Q: The target is a Toprim domain-containing protein from a Nitrospirota bacterium.

Target sequence: MKLDIEEIEYIRRIFDDLLYLNRSIPIIVEGKRDRIALKRLGLEGKIILLHRGQNIYEFCEDILKKYEKVILLIDWDKRGEQLYQKVTDLLKGHFEEYSIFRETLIRLFGKEIKEVEEIPKILREYGIFQ

Starting minibinder: SEEDRREIDKLLSKLILLLVLFAVAVPKALAASPNPASRQLRADYKRLKERYRALVEKADRGEVTLEEARAEVESIRREAERAMQ

Here is the predicted structure of the unmutated complex.
Amino acid sequence: MKLDIEEIEYIRRIFDDLLYLNRSIPIIVEGKRDRIALKRLGLEGKIILLHRGQNIYEFCEDILKKYEKVILLIDWDKRGEQLYQKVTDLLKGHFEEYSIFRETLIRLFGKEIKEVEEIPKILREYGIFQ
Amino acid sequence: SEEDRREIDKLLSKLILLLVLFAVAVPKALAASPNPASRQLRADYKRLKERYRALVEKADRGEVTLEEARAEVESIRREAERAMQ
């Protein structure tokens, strides 16, 4: 789907908003390539890798102890959707307030990209990111 | 119809972009003044997001016409803009 000029401006605002929130709210991603991609977009806050040598239950328990709110940017390929479902079950309501960010990316770009690490590429194609 | 489905998808894409702005407005309001009005803003956001998700599910099942989708999208949009004032 091609985006019009108004939608492009909203997407710029969405990433500005994400940058703002990330100053105090951690973003959880699957791996190092996803974190690198987000840092290239200008995100400077805490970006936590899902796999830090812990099983998923231990990881989510630690998240619940440290943070009231989190932003989940987990891939939306088949494996990523299964992982997202498991993580959201374990985090209870702590992800819900900002779940709309991932939901938006899927709606806008889900037919073109399936991984968070691909976000800089798609934004470049739309002229949103250099 | 395929054309109607594409038009519904455009409506939903524009609406979710507005809802992202609403999502960010909630923590800004709570940080500035954690009062009943700010908590009401959070409740409004949650309710409108749930209406959005319900509309998406109906559209995915082919259970909403283009005219019905336009009406619900406009209703959600008006409520979101009023709440954020």

A: All structures here, and every gain, loss or lack of change in binding, are computed rather than measured.

Q: Binder V56, in helix 2, only grazes target R107. What does V56F do?

A: Predicted affinity decreases sharply. No reliable binding arrangement emerges, so contacts cannot explain it, though the ring may be too bulky here.

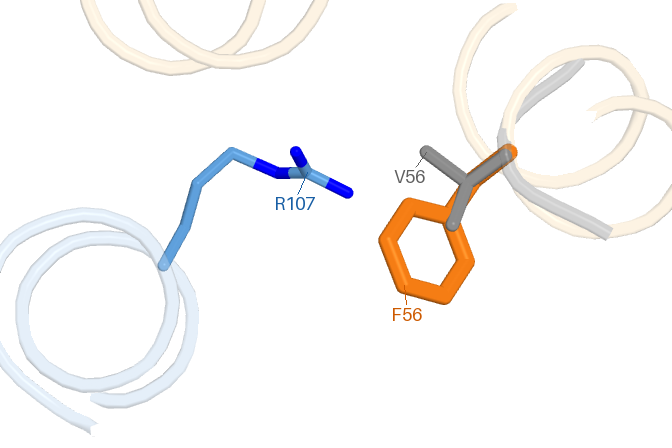
V56F laid onto the earlier design's pose near target R107, with the old side chain gray, the new one orange and target residues blue. In every panel, a dashed line is a polar contact in that particular model; the discussion ignores those that don't recur across predictions.

Q: In helix 1, binder L17 lies against target E7, Y10 and I14. What about L17F?

A: It is predicted to weaken binding. The ring keeps Y10 and reaches L108 but leaves E7 and I14, while binder K14 loses its salt bridge to target D4. The larger side chain may unsettle its neighbors.

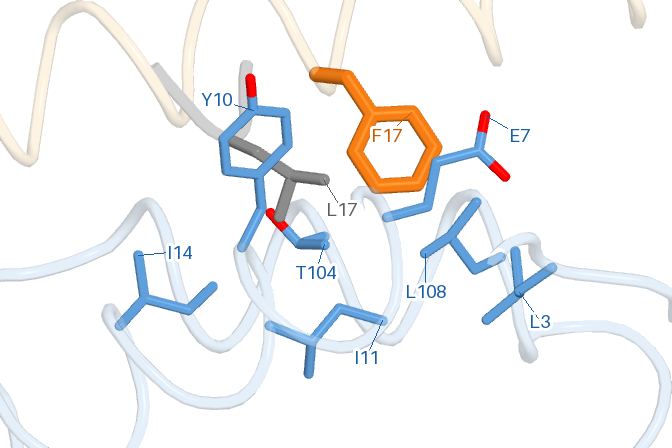
L17F with target E7, Y10, I14 and L108.

Q: Binder V24 touches target D17 and L21, and binder Y45 hydrogen-bonds to the backbone of target E97. How do V24N and Y45H fare together?

A: The pair is computed to be unfavorable. Asparagine adds a hydrogen bond to D17, but the shorter histidine hardly reaches E97. The new bond may not repay the lost one, although either swap could be responsible.

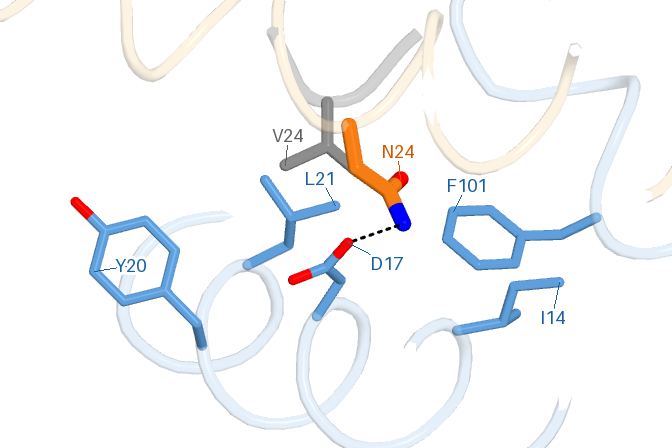
V24N with target D17 and L21.

Q: Binder I16 rests on target I100, E103 and T104, and binder L21 on target Y10 and R13. What happens with I16Y and L21W?

A: Predicted affinity decreases. Tyrosine hydrogen-bonds to T104 and tryptophan to target D17, but position 16 leaves I100, and binder D9, L12 and S13 all lose target R107. Tyrosine now lies against that arginine and may displace them.

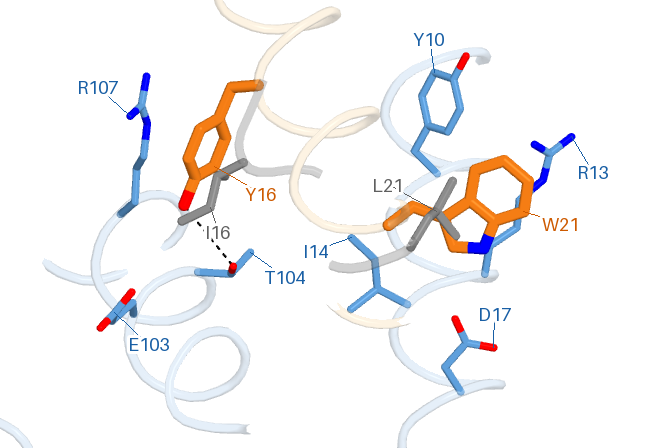
I16Y and L21W with target Y10, R13, D17, T104 and R107.

Q: And I16Q with L19M, where both original binder residues touch target I100?

A: This design is predicted to weaken binding greatly. Both keep I100 and glutamine hydrogen-bonds to target T104, but binder K49 and Y52 lose polar links to target E96 and R107. Burying a polar amide may be costly, though the swaps are not tested separately.

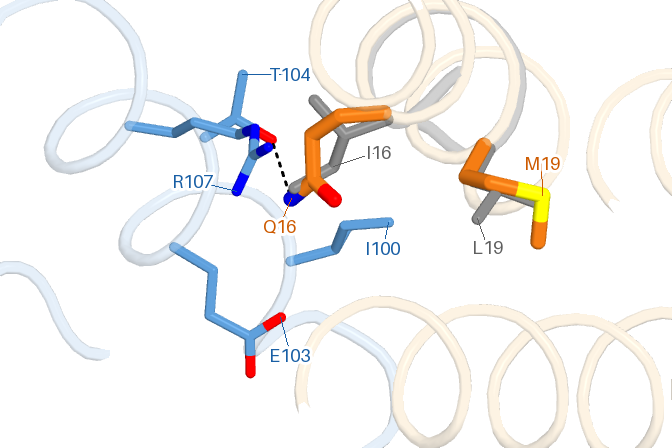
I16Q and L19M with target I100, E103, T104 and R107.

Q: Binder V20, in helix 1, sits among target I14, I100, F101 and T104. What does V20Y do?

A: Predicted affinity increases, making this the best design so far. Tyrosine gives up T104 but keeps the other partners, reaches target Y10 and R13, and hydrogen-bonds to target D17. The ring probably fills hydrophobic space that valine left open, with its hydroxyl finding a partner at the edge.

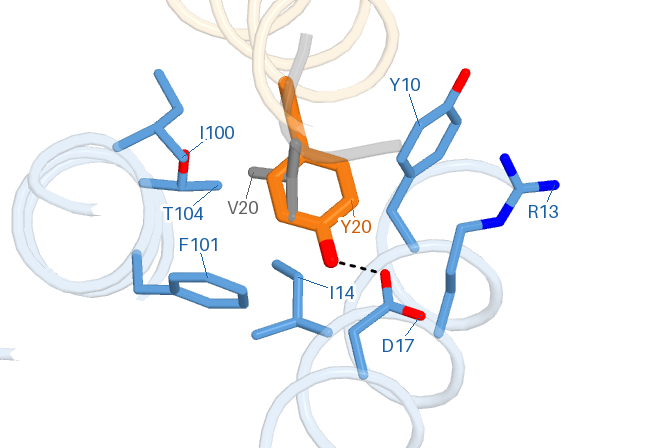
V20Y with target Y10, R13, I14, D17, I100 and F101.

Q: With V20Y carried forward, binder I16 touches target I100, E103, T104 and R107. How about I16M?

A: The swap is computed to be strongly unfavorable. Methionine touches the same residues, so the contacts don't explain it. Isoleucine's stiffer, branched shape may fit better.

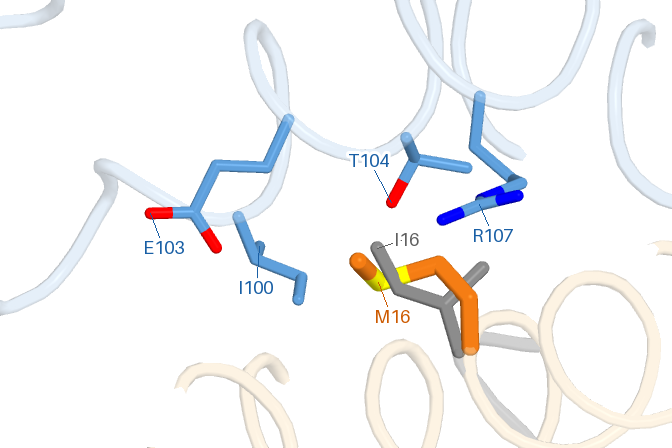
I16M with target I100, E103, T104 and R107.

Q: Binder A23, also in helix 1, lies against target I100. What comes of A23F?

A: Predicted affinity decreases steeply. Phenylalanine finds no lasting partner, and binder Y20 loses target Y10 and R13. The ring probably lacks room and shifts the helix.

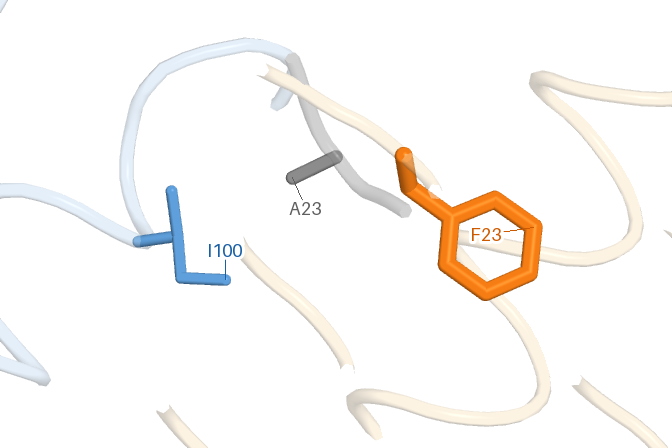
A23F with target I100.

Q: Binder L17 now touches target E7 and Y10. What about L17R?

A: Binding is predicted to weaken. Arginine keeps only Y10, forming no salt bridge with E7, and binder K14 loses its bridges to target D4 and E6. As with phenylalanine, a larger residue seems to disturb K14.

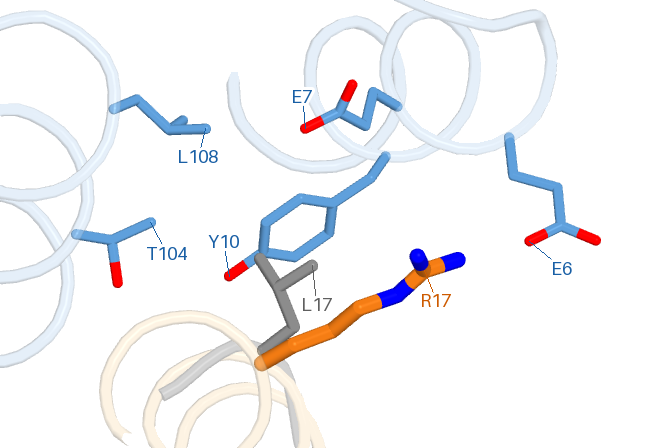
L17R with target E6, E7 and Y10.

Q: Binder Y20 spans the target's hydrophobic patch and bonds to D17, while binder L21 touches target Y10 and R13. What do Y20L and L21I give?

A: They give a large decrease in predicted affinity. Isoleucine keeps the partners of position 21, but leucine at 20 loses Y10, R13 and the D17 bond. That points to the missing tyrosine, without isolating it.

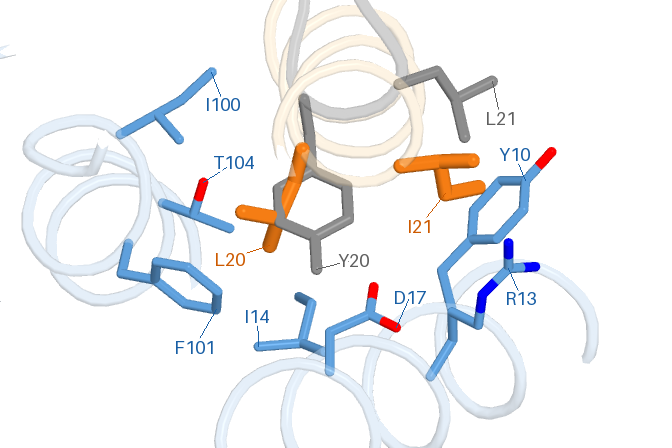
Y20L and L21I with target Y10, R13, I14, D17 and F101.

Q: In helix 2, binder K49 hydrogen-bonds to target S99 and forms a salt bridge with E103. What does K49R change?

A: Predicted affinity is essentially unchanged, and the swap is not kept. Arginine preserves both links and adds contact with target I100, so the two positive residues appear to do the same job.

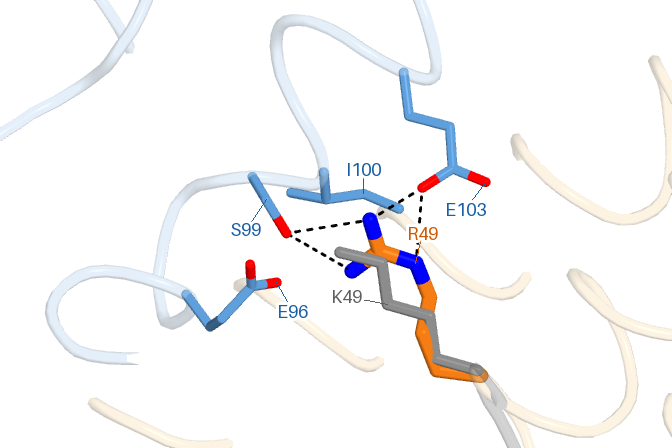
K49R with target S99, I100 and E103.

Q: Binder L21 rests on target Y10 and R13, and binder R53 forms a salt bridge with target E103. How about L21G with R53M?

A: Together they are computed to be unfavorable. Glycine makes no lasting contact, and uncharged methionine only brushes E103. Either loss could matter, as could glycine's tendency to loosen a helix.

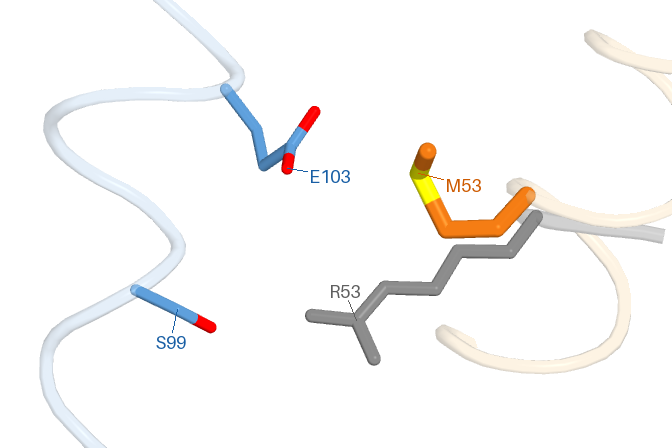
R53M with target S99 and E103.

Q: Binder L19 grazes target I100, and binder L21 still meets target Y10 and R13. What happens with L19A and L21W?

A: Binding is predicted to weaken severely, and the model cannot place the binder reliably. The cause is unclear, although the earlier design containing L21W also lost ground.

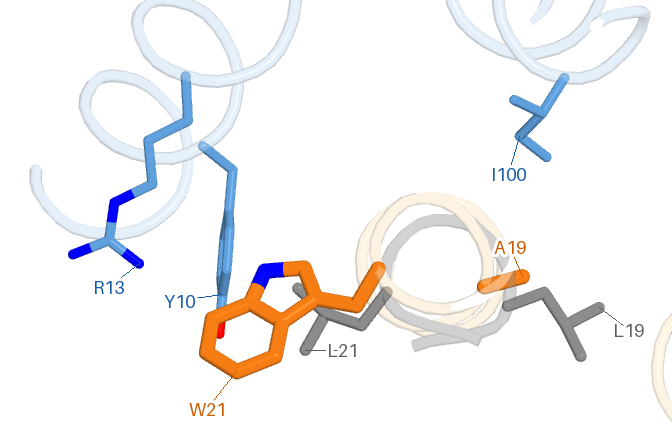
L19A and L21W with target Y10, R13 and I100.

Q: Binder P27, in helix 1, touches target E97, while binder K49 links to target S99 and E103. What about P27M with K49H?

A: The pair is predicted to strengthen binding and becomes the best design so far. Methionine lies against target Y98 and F101, and histidine holds E103 by a hydrogen bond but loses S99. Added hydrophobic contact and the removal of a helical proline could explain the gain, but neither swap can be credited alone.

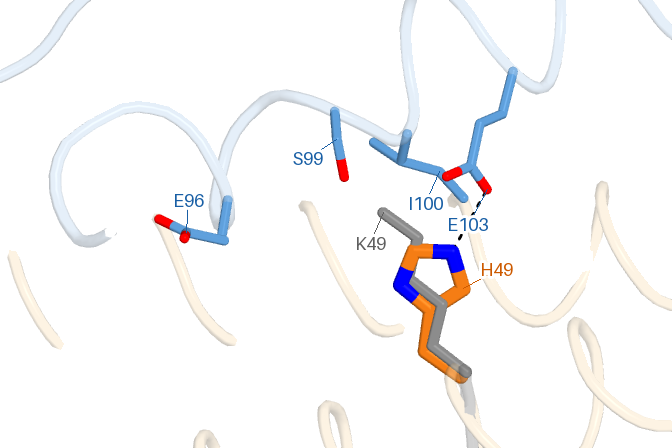
K49H with target S99, I100 and E103.

Q: That design keeps binder Y20 on the hydrophobic patch, with binder R53 bonded to target S99 and E103. What do Y20K and R53F do to it?

A: Predicted affinity decreases drastically, and no dependable complex emerges. Plausibly, lysine puts a charge among hydrophobic residues while phenylalanine removes a salt bridge, but their shares are unknown.

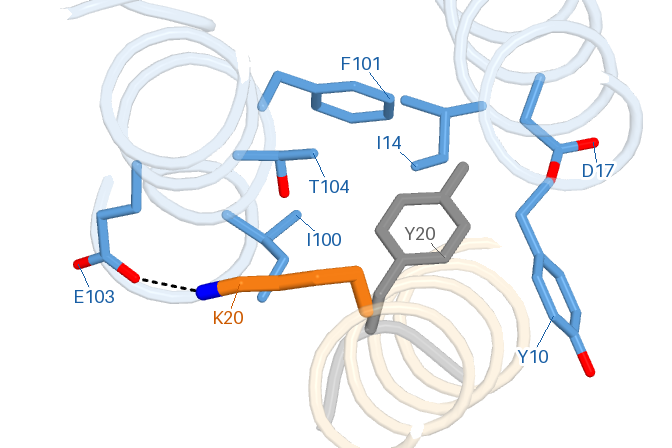
Y20K with target Y10, I14, D17, I100 and F101.

Q: And L21Q alone, at the binder leucine touching target Y10 and R13?

A: It is computed to be about neutral and is not carried forward. Glutamine only skims Y10, and binder Y20 loses R13, which suggests that the leucine's contacts contribute little.

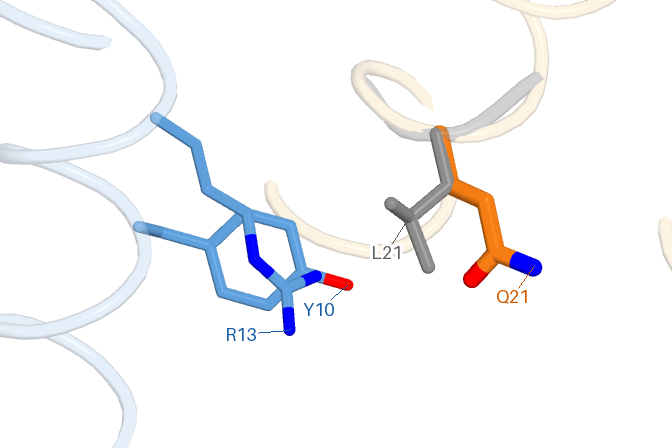
L21Q with target Y10 and R13.

Q: Binder K14 forms salt bridges with target D4 and E6, and binder H49 hydrogen-bonds to target E103. How do K14E and H49Y fare?

A: They are computed to be highly unfavorable. Glutamate has no steady partner, and tyrosine lies against target I100 and E103 without the hydrogen bond. Repulsion from D4 and E6 is a likely factor, though H49Y may contribute.

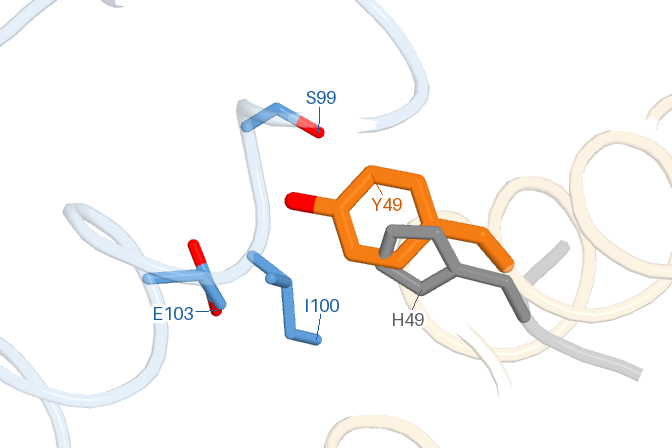
H49Y with target S99, I100 and E103.

Q: Which design is best overall?

A: The one carrying V20Y, P27M and K49H. Its modelled interface is confident, and its predicted affinity is far above that of the start.

Final sequence: SEEDRREIDKLLSKLILLLYLFAVAVMKALAASPNPASRQLRADYKRLHERYRALVEKADRGEVTLEEARAEVESIRREAERAMQ

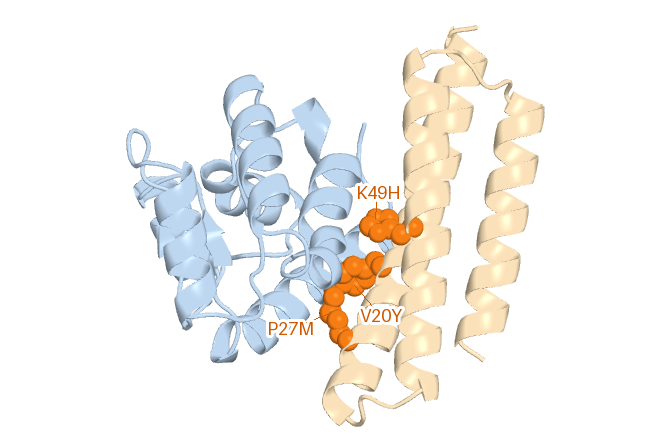
The whole final complex, with the target pale blue, the binder pale orange and the side chains that differ from the start as orange spheres.

Q: What does this target want from a binder?

A: The predictions favor tyrosine at binder position 20, covering target I14, I100 and F101 while hydrogen-bonding to D17. Along the same helix they favor isoleucine at 16, leucine at 17 and a small residue at 23. Methionine at 27, against target Y98 and F101, is favored in combination with histidine at 49. Position 21 tolerates glutamine.

Around that core, they favor keeping polar partners matched: binder K14 with target D4 and E6, binder D9 and Y52 with target R107, and binder R53 and a hydrogen-bond donor at 49 with target E103.

They disfavor phenylalanine at binder positions 17, 23 and 56, arginine at 17 and even methionine at 16. Designs that reverse the charge at 14 or remove it at 53 are also predicted to bind more weakly, though those swaps always come paired with others.